Our target is a Rieske domain-containing protein from Bacteroidota, or possibly one domain of it: MLIKIANSPEEINFNGEGIALVTLAGKQICIIRNGDNYYACSATCPHASGDLAKGYIDVLGNIVCPVHQYKFNLKNGRHTGGEPYFLKTYQVQNQKDGIFLII

We start from this 81-residue minibinder: NDYVDFLGEVGELDLGDGKSLEAKVFYEPGNVVVIIVYFDSEDQAIIIYEKSEPAKSKEEALKIAKEKVEEMLEIALKKLQ

Folding the sequences together gives this model.
């Protein structure tokens, strides 16, 4: 399912870490801007339910949970240290007429 | 990181109550990697089974994954008992 989340990137309220929290279909989702790329993931860390919107993006482009510092690859949802936790991710489309999320 | 390409999803099982198993396929040069992710909910998920096999191309990797996915899902389901 394709959902329009903004008319342009400027409408997304990114914080100082490049993370914005949105609610779509009753779900809390992080939108991440890193360079020229956009990513999206569940706002809930799969390890201990930490709030990923309060985390940061490290130098390798991973999202880091603020609770136990677990890092997840935003391209594939895998924990970077090899533990079995999986972070649900979503495809972001930056189109001429808006920013869209595929759920 | 960049040496691993996500090739897509090749199977799933709906377990009810918001729970599921999903088979996701990755390609590293020379290998296909298939993971089975157990979603206890959309926000609580773990990899419960992972297998890597030789594959010489992305096309072969997908073929192998599709041929093996039912067996892998059965193994993963047994782990959940």
């Amino acid at each position: 399912m394709l959902i329009k989340i903004a008319n342009s990137p400027e409408e997304i309220n990114f914080n100082g870490e490049g993370i914005a929290l949105v609610t779509l279909a009753g779900k809390q989702i992080c939108i991440i801007r890193n360079g020229d790329n956009y990513y999206a993931c569940s706002a809930t860390c799969p390890h201990a339910s930490g709030d990923l919107a309060k985390g940061y993006i490290d130098v390798l482009g991973n999202i880091v949970c603020p609770v136990h510092q677990y890092k997840f690859n935003l391209k594939n949802g895998r924990h970077t240290g090899g533990e079995p936790y999986f972070l649900k991710t979503y495809q972001v489309q930056n189109q001429k007429d808006g920013i869209f999320l595929i759920i | 990181n960049d040496y691993v390409d996500f090739l897509g999803e090749v199977g799933e099982l709906d377990l009810g109550d918001g729970k599921s198993l999903e088979a996701k396929v990755f390609y590293e040069p020379g290998n296909v990697v298939v993971i089975i992710v157990y979603f206890d909910s959309e926000d609580q998920a773990i990899i419960i089974y992972e297998k890597s096999e030789p594959a010489k191309s992305k096309e072969e990797a997908l073929k192998i994954a599709k041929e093996k996915v039912e067996e892998m899902l059965e193994i993963a389901l047994k782990k959940l008992q």

The site is mostly loop, centred on the target's Pro84, Tyr85 and Phe86, with the basic Lys27, Lys75, Arg78 and Lys88 around them. The binder's fourth strand runs alongside, Ala45 and Ile47 making backbone hydrogen bonds, while side chains from the second and third strands gather on the target's Phe86. Every structure and binding effect here comes from prediction, not from laboratory measurement.

Let's talk about I46V+I47A. It is predicted to hurt binding. The binder's Ile46 packed against the target's Pro84 and Tyr85, and Ile47 bonded to Pro84's backbone. Both edits trim hydrophobic bulk, which may leave this strand poorly supported, and no reliable pose emerges.

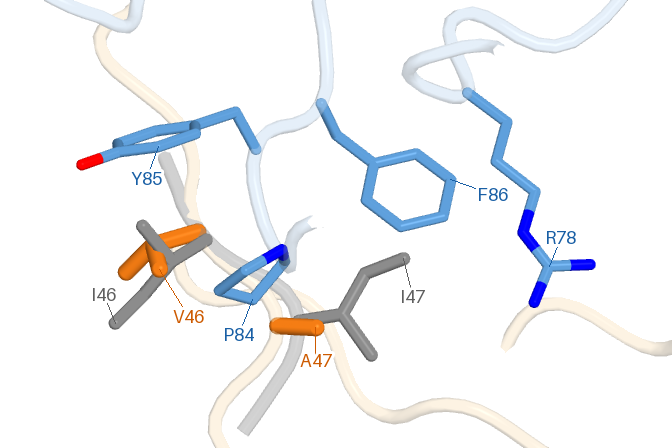
I46V and I47A beside the target's Pro84, Tyr85 and Phe86, with old side chains gray, new ones orange and target residues blue. Only one of the repeated predictions is pictured each time, with dashes for its possible hydrogen bonds; the text follows the consensus of the predictions, so the two can differ.

Note that V37F+F39Y+I47G+I48L is expected to weaken the complex greatly. The binder's Val37 and Phe39 both rested on the target's Phe86, while Ile48 had no lasting contact. A ring at 37 could crowd that cluster, and glycine could loosen the strand, but the binder's placement is too uncertain to tell.

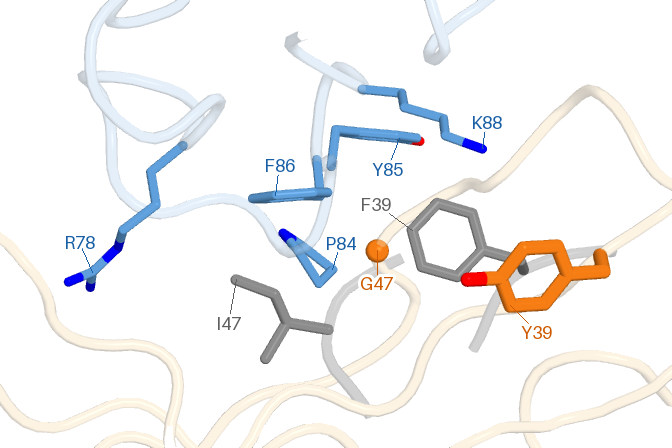
I47G and F39Y near the target's Pro84, Phe86 and Lys88.

With N1T+I47F, the binder may well bind less avidly in the prediction. Its Asn1 hydrogen-bonded to the target's Asn73. Phenylalanine keeps position 47 hydrophobic but gives up the beta branching that favors strands. The model finds no convincing arrangement.

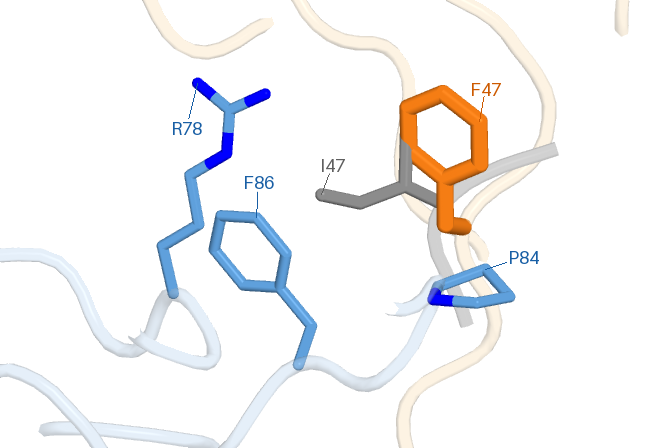
I47F with the target's Arg78, Pro84 and Phe86.

Introducing N1S+V33P+F39Y+A45T sharply lowers predicted affinity, and the docking becomes uncertain. The binder's Val33 only grazed the target's Arg78, but proline there removes a backbone NH within a strand. Ala45 both bonded to and packed against the target's Phe86, where threonine may be too bulky.

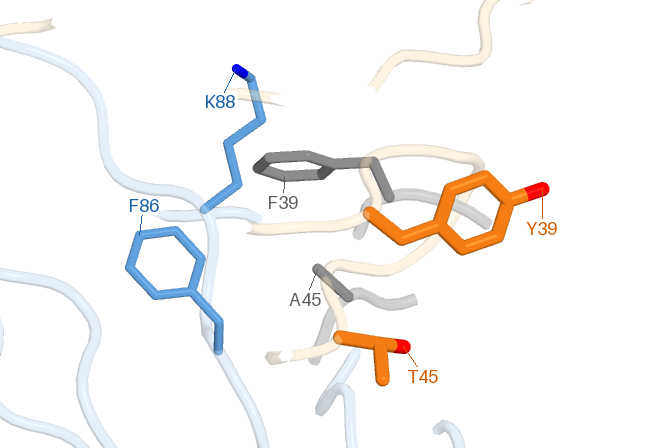
A45T and F39Y by the target's Phe86 and Lys88, with the variant laid onto the earlier pose.

The I46Q+E50I variant is predicted to show weaker binding than the working design, still our starting sequence. It puts a polar group where the binder packed on the target's Pro84 and Tyr85, and removes the charge that paired with Arg78. Either could explain why no dependable pose appears.

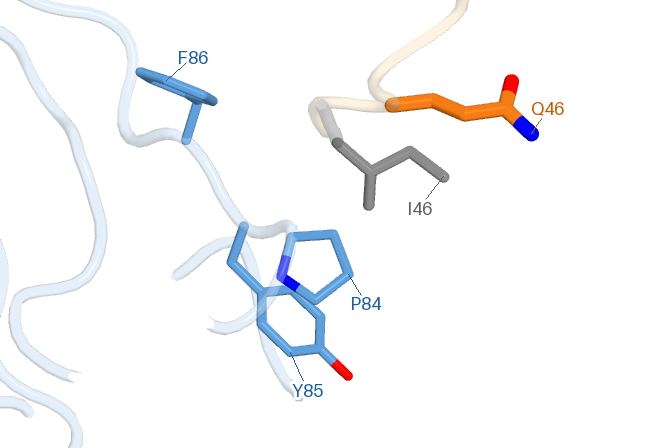
I46Q beside the target's Pro84, Tyr85 and Phe86.

Let's turn to F26M+I47Y, which hurts computed binding. The binder's Phe26, which lay against the target's Asn76, becomes a flexible chain, and position 47 again gets a ring. With the complex unresolved, we cannot separate their effects.

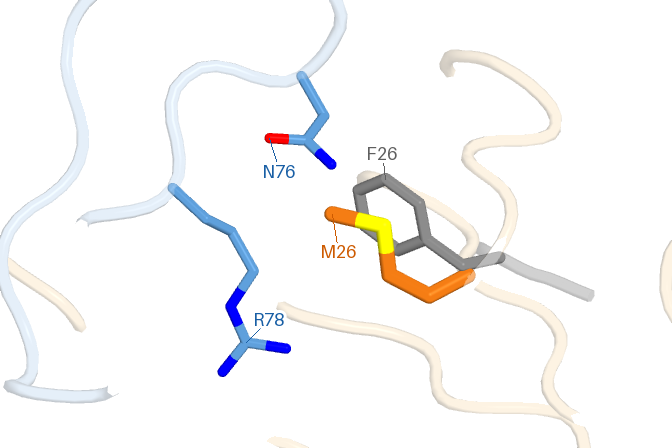
F26M near the target's Asn76 and Arg78.

Notice that I35E+E50F is expected to weaken the complex. The binder's Ile35 packed on the target's Phe86, a poor neighbor for a carboxylate, and phenylalanine cannot replace Glu50's salt bridge to the target's Arg78. Again, the pose is unreliable.

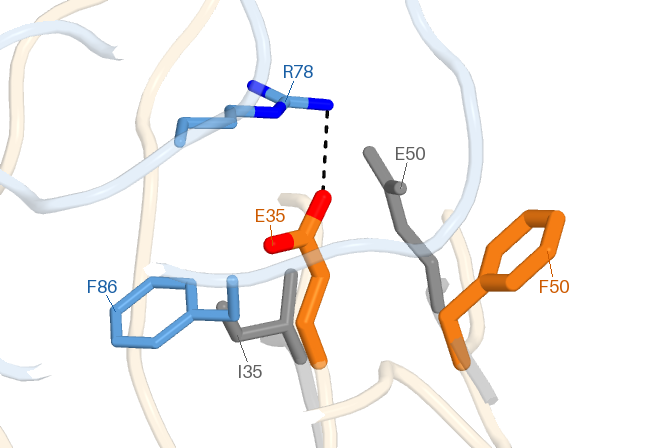
I35E and E50F with the target's Arg78 and Phe86.

With I35E+V37K+I47G+E53S, the modelled binder may well hold on less avidly. Its Glu53 had no regular contact, but Ile35 and Val37 both covered the target's Phe86. Charging that patch while stripping the side chain from 47 plausibly explains why the binder finds no settled position.

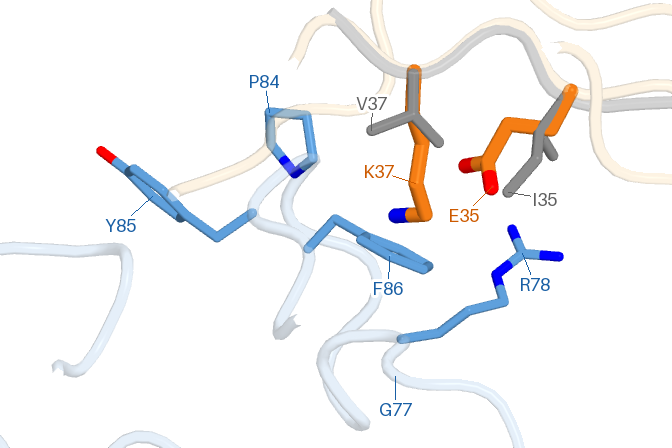
V37K and I35E near the target's Pro84, Tyr85 and Phe86, with the variant laid onto the earlier pose.

Introducing V4E+K24R+F26S+I48L raises predicted affinity, and this becomes the working design. Like the lysine before it, the binder's Arg24 packs on the target's Phe86, but it adds hydrogen bonding to Thr89, backbone included, despite the like charge of Lys88 nearby. On the binder, Glu4 now brushes the target's Lys75, Ser26 gives up the Asn76 contact, and Leu48 makes no lasting contact. Arginine's hydrogen-bonding reach is a tempting explanation, though no design isolates it.

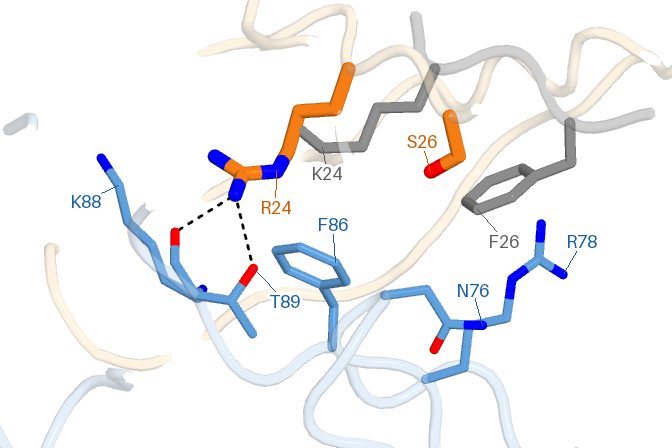
K24R and F26S with the target's Asn76, Phe86, Lys88 and Thr89.

The D43E+A45P variant is expected to bind far more weakly than this new working design, and it cannot be placed with confidence. The binder's Asp43 hydrogen-bonded to the target's Ser42 and packed on Thr44, and glutamate may overreach. Proline at 45 lacks a backbone NH and probably disrupts the pairing with the target's Phe86.

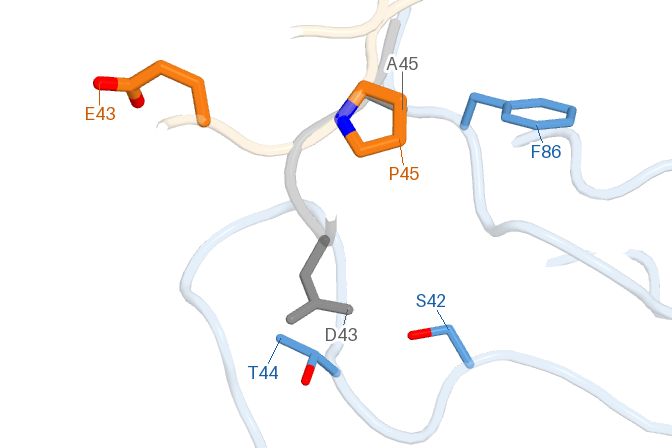
A45P and D43E beside the target's Ser42, Thr44 and Phe86.

Let's consider L21I+R24W+V37I+I47G. It is predicted to hurt binding badly, leaving no trustworthy pose. The binder's Leu21 made no steady contact, and the change at 37 is modest. Likelier causes are tryptophan displacing the arginine that bonded to the target's Thr89, and glycine removing the isoleucine that by now packs on the target's Arg78 and Phe86.

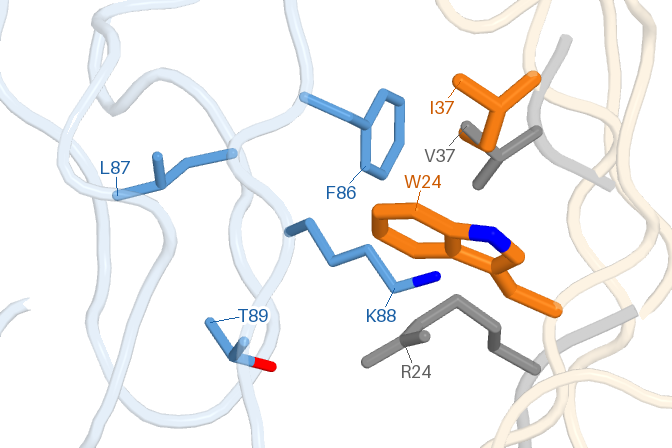
R24W and V37I near the target's Phe86, Lys88 and Thr89.

Note that F6Y+Q44K is expected to strengthen the complex, so both edits carry forward. The binder's Tyr6 keeps phenylalanine's packing and backbone hydrogen bond with the target's Gln91. Its Gln44 packed on the target's Pro46 and bonded to Ser49, whereas Lys44 only skims Pro46. These contacts do not explain the gain.

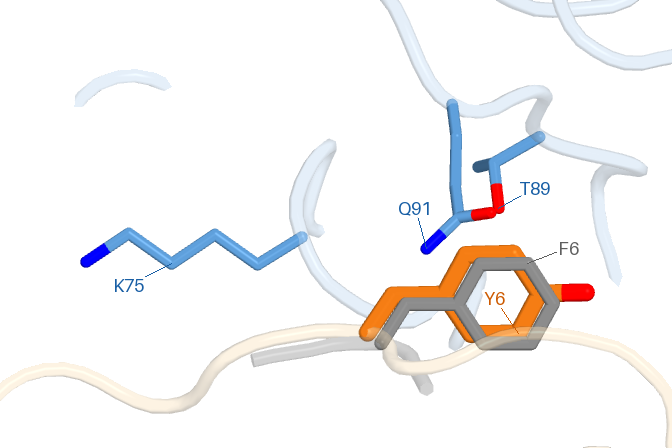
F6Y with the target's Lys75, Thr89 and Gln91.

With Y6E+V37I, the binder may well bind about as before, as modelled, and we keep the working design. The binder's Ile37 packs on the target's Phe86 just as valine did. Its Glu6 lets go of the target's Gln91, Glu4 loses contact with Asn76, and Arg24 loses its bond to Thr89's backbone. These peripheral contacts seem dispensable, unless isoleucine compensates.

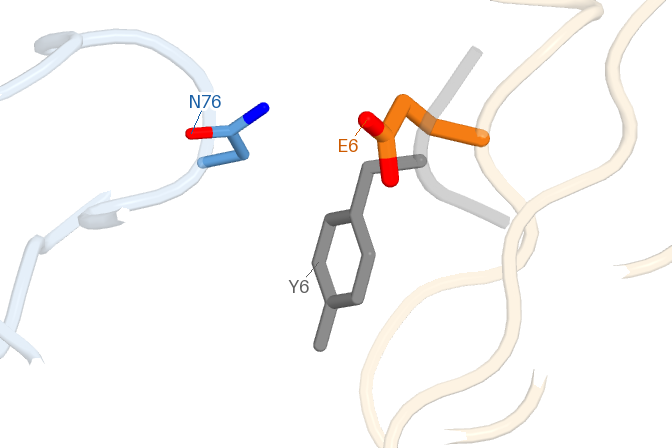
Y6E near the target's Asn76, with the old binder laid onto the new pose.

Introducing R24W+V37F+I47G+E50K lowers computed affinity steeply, and no credible pose remains. Larger rings may crowd the target's Phe86, while glycine removes packing against it. Lysine at the binder's position 50 also swaps a salt bridge with the target's Arg78 for likely repulsion.

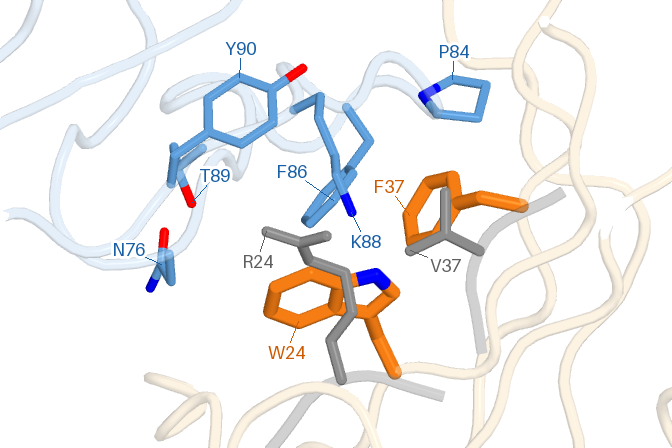
R24W and V37F around the target's Pro84, Phe86, Lys88 and Thr89.

The F39Y+A45G variant is predicted to show much stronger binding, and it becomes the working design. The binder's Tyr39 still packs on the target's Phe86 and Lys88, and Gly45 keeps the backbone bond to Phe86 while losing alanine's packing. The pose shifts, and the binder's Asp43 now forms salt bridges with the target's Lys27 and Lys88, taking over from its own Glu42 and Glu22. Its Arg24 releases the backbone of the target's Thr89. Perhaps losing the methyl lets the strand settle differently. F39Y also appeared in much poorer designs, so any benefit from it seems to depend on context.

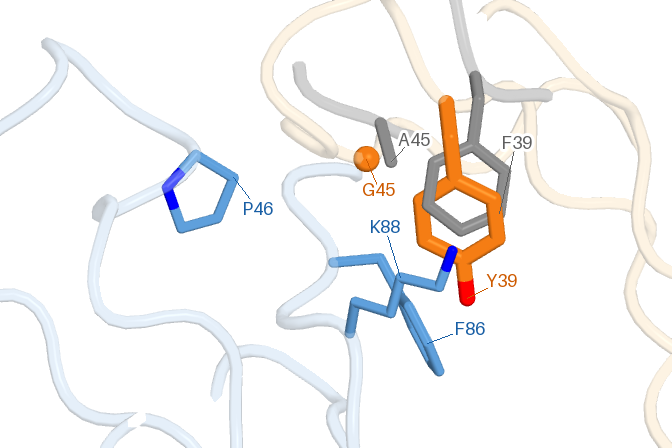
A45G and F39Y beside the target's Pro46, Phe86 and Lys88.

Let's look at D43E+I46L+I47V+E50Y. It hurts predicted binding severely. The binder's Leu46 and Val47 preserve their contacts, and leucine even adds the target's Tyr85. But Glu43 packs on the target's Thr44 instead of bridging Lys27 and Lys88, and Tyr50 scarcely reaches Arg78. The binder's Lys44 also loses contacts it had by then made with the target's Thr44 and Ser49. The lost polar interactions probably dominate, even though the binder's Glu22 returns to the target's Lys88.

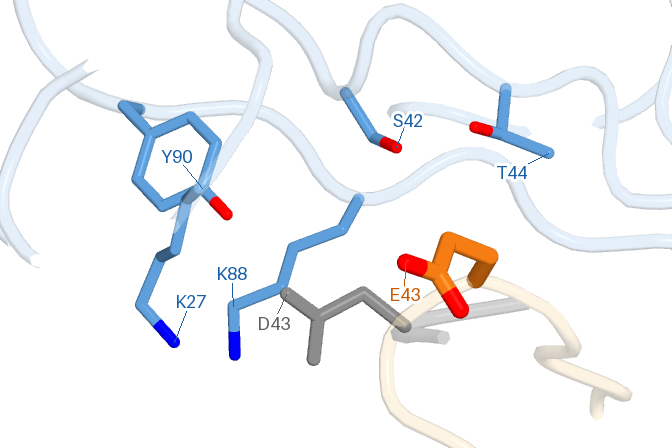
D43E among the target's Lys27, Ser42, Thr44 and Lys88.

Note that V37I+Y39F is expected to weaken the complex. Both binder residues keep their packing partners, yet Asp43 loses its bridges to the target's Lys27 and Lys88, which pair with the binder's Glu42 and Glu22 again. Since V37I was tolerated alongside Y6E, the tyrosine hydroxyl may help hold the shifted pose, though that remains an inference.

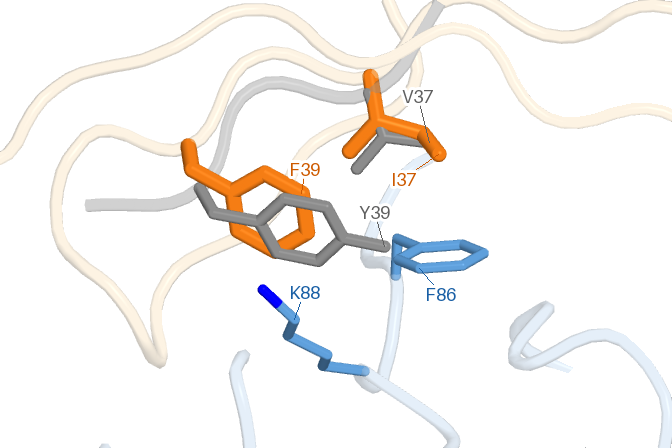
Y39F and V37I with the target's Phe86 and Lys88.

The best design overall carries V4E+F6Y+K24R+F26S+F39Y+Q44K+A45G+I48L. It is predicted to bind far better than the start, with a confidently modelled interface, and here is its sequence: NDYEDYLGEVGELDLGDGKSLEARVSYEPGNVVVIIVYYDSEDKGIILYEKSEPAKSKEEALKIAKEKVEEMLEIALKKLQ

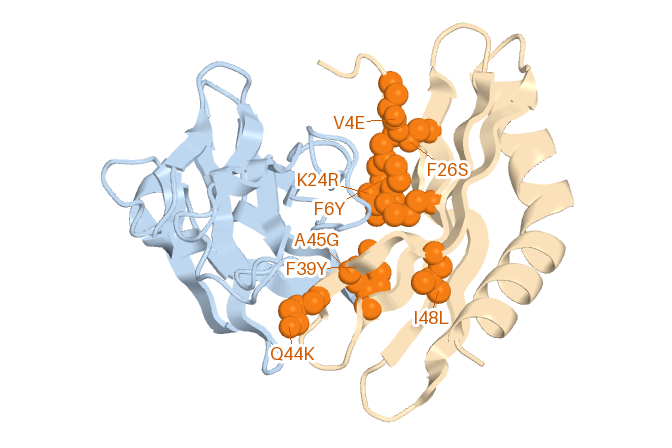
The whole final complex, with the target pale blue, the binder pale orange and side chains that differ from the start as orange spheres.

So what does this target want? The predictions favor a binder strand paired with its Pro84 and Phe86 backbone, with glycine at binder position 45 and isoleucines at 46 and 47. They favor enclosing the target's Phe86 with the binder's Arg24, Ile35, a small branched residue at 37, and Tyr39, which did best alongside Gly45. Around that core, they favor Asp43 reaching the target's Lys27 and Lys88, Glu50 facing Arg78, and the binder's Lys44 lying along the target's Thr44, Pro46 and Ser49.

They disfavor charges at binder positions 35 and 37, tryptophan at 24, phenylalanine at 37, proline in the strands, threonine at 45, shrinking or aromatizing 47, lengthening Asp43, and removing the acid at 50. Because every design combined edits, these preferences are inferred from combinations rather than established one residue at a time.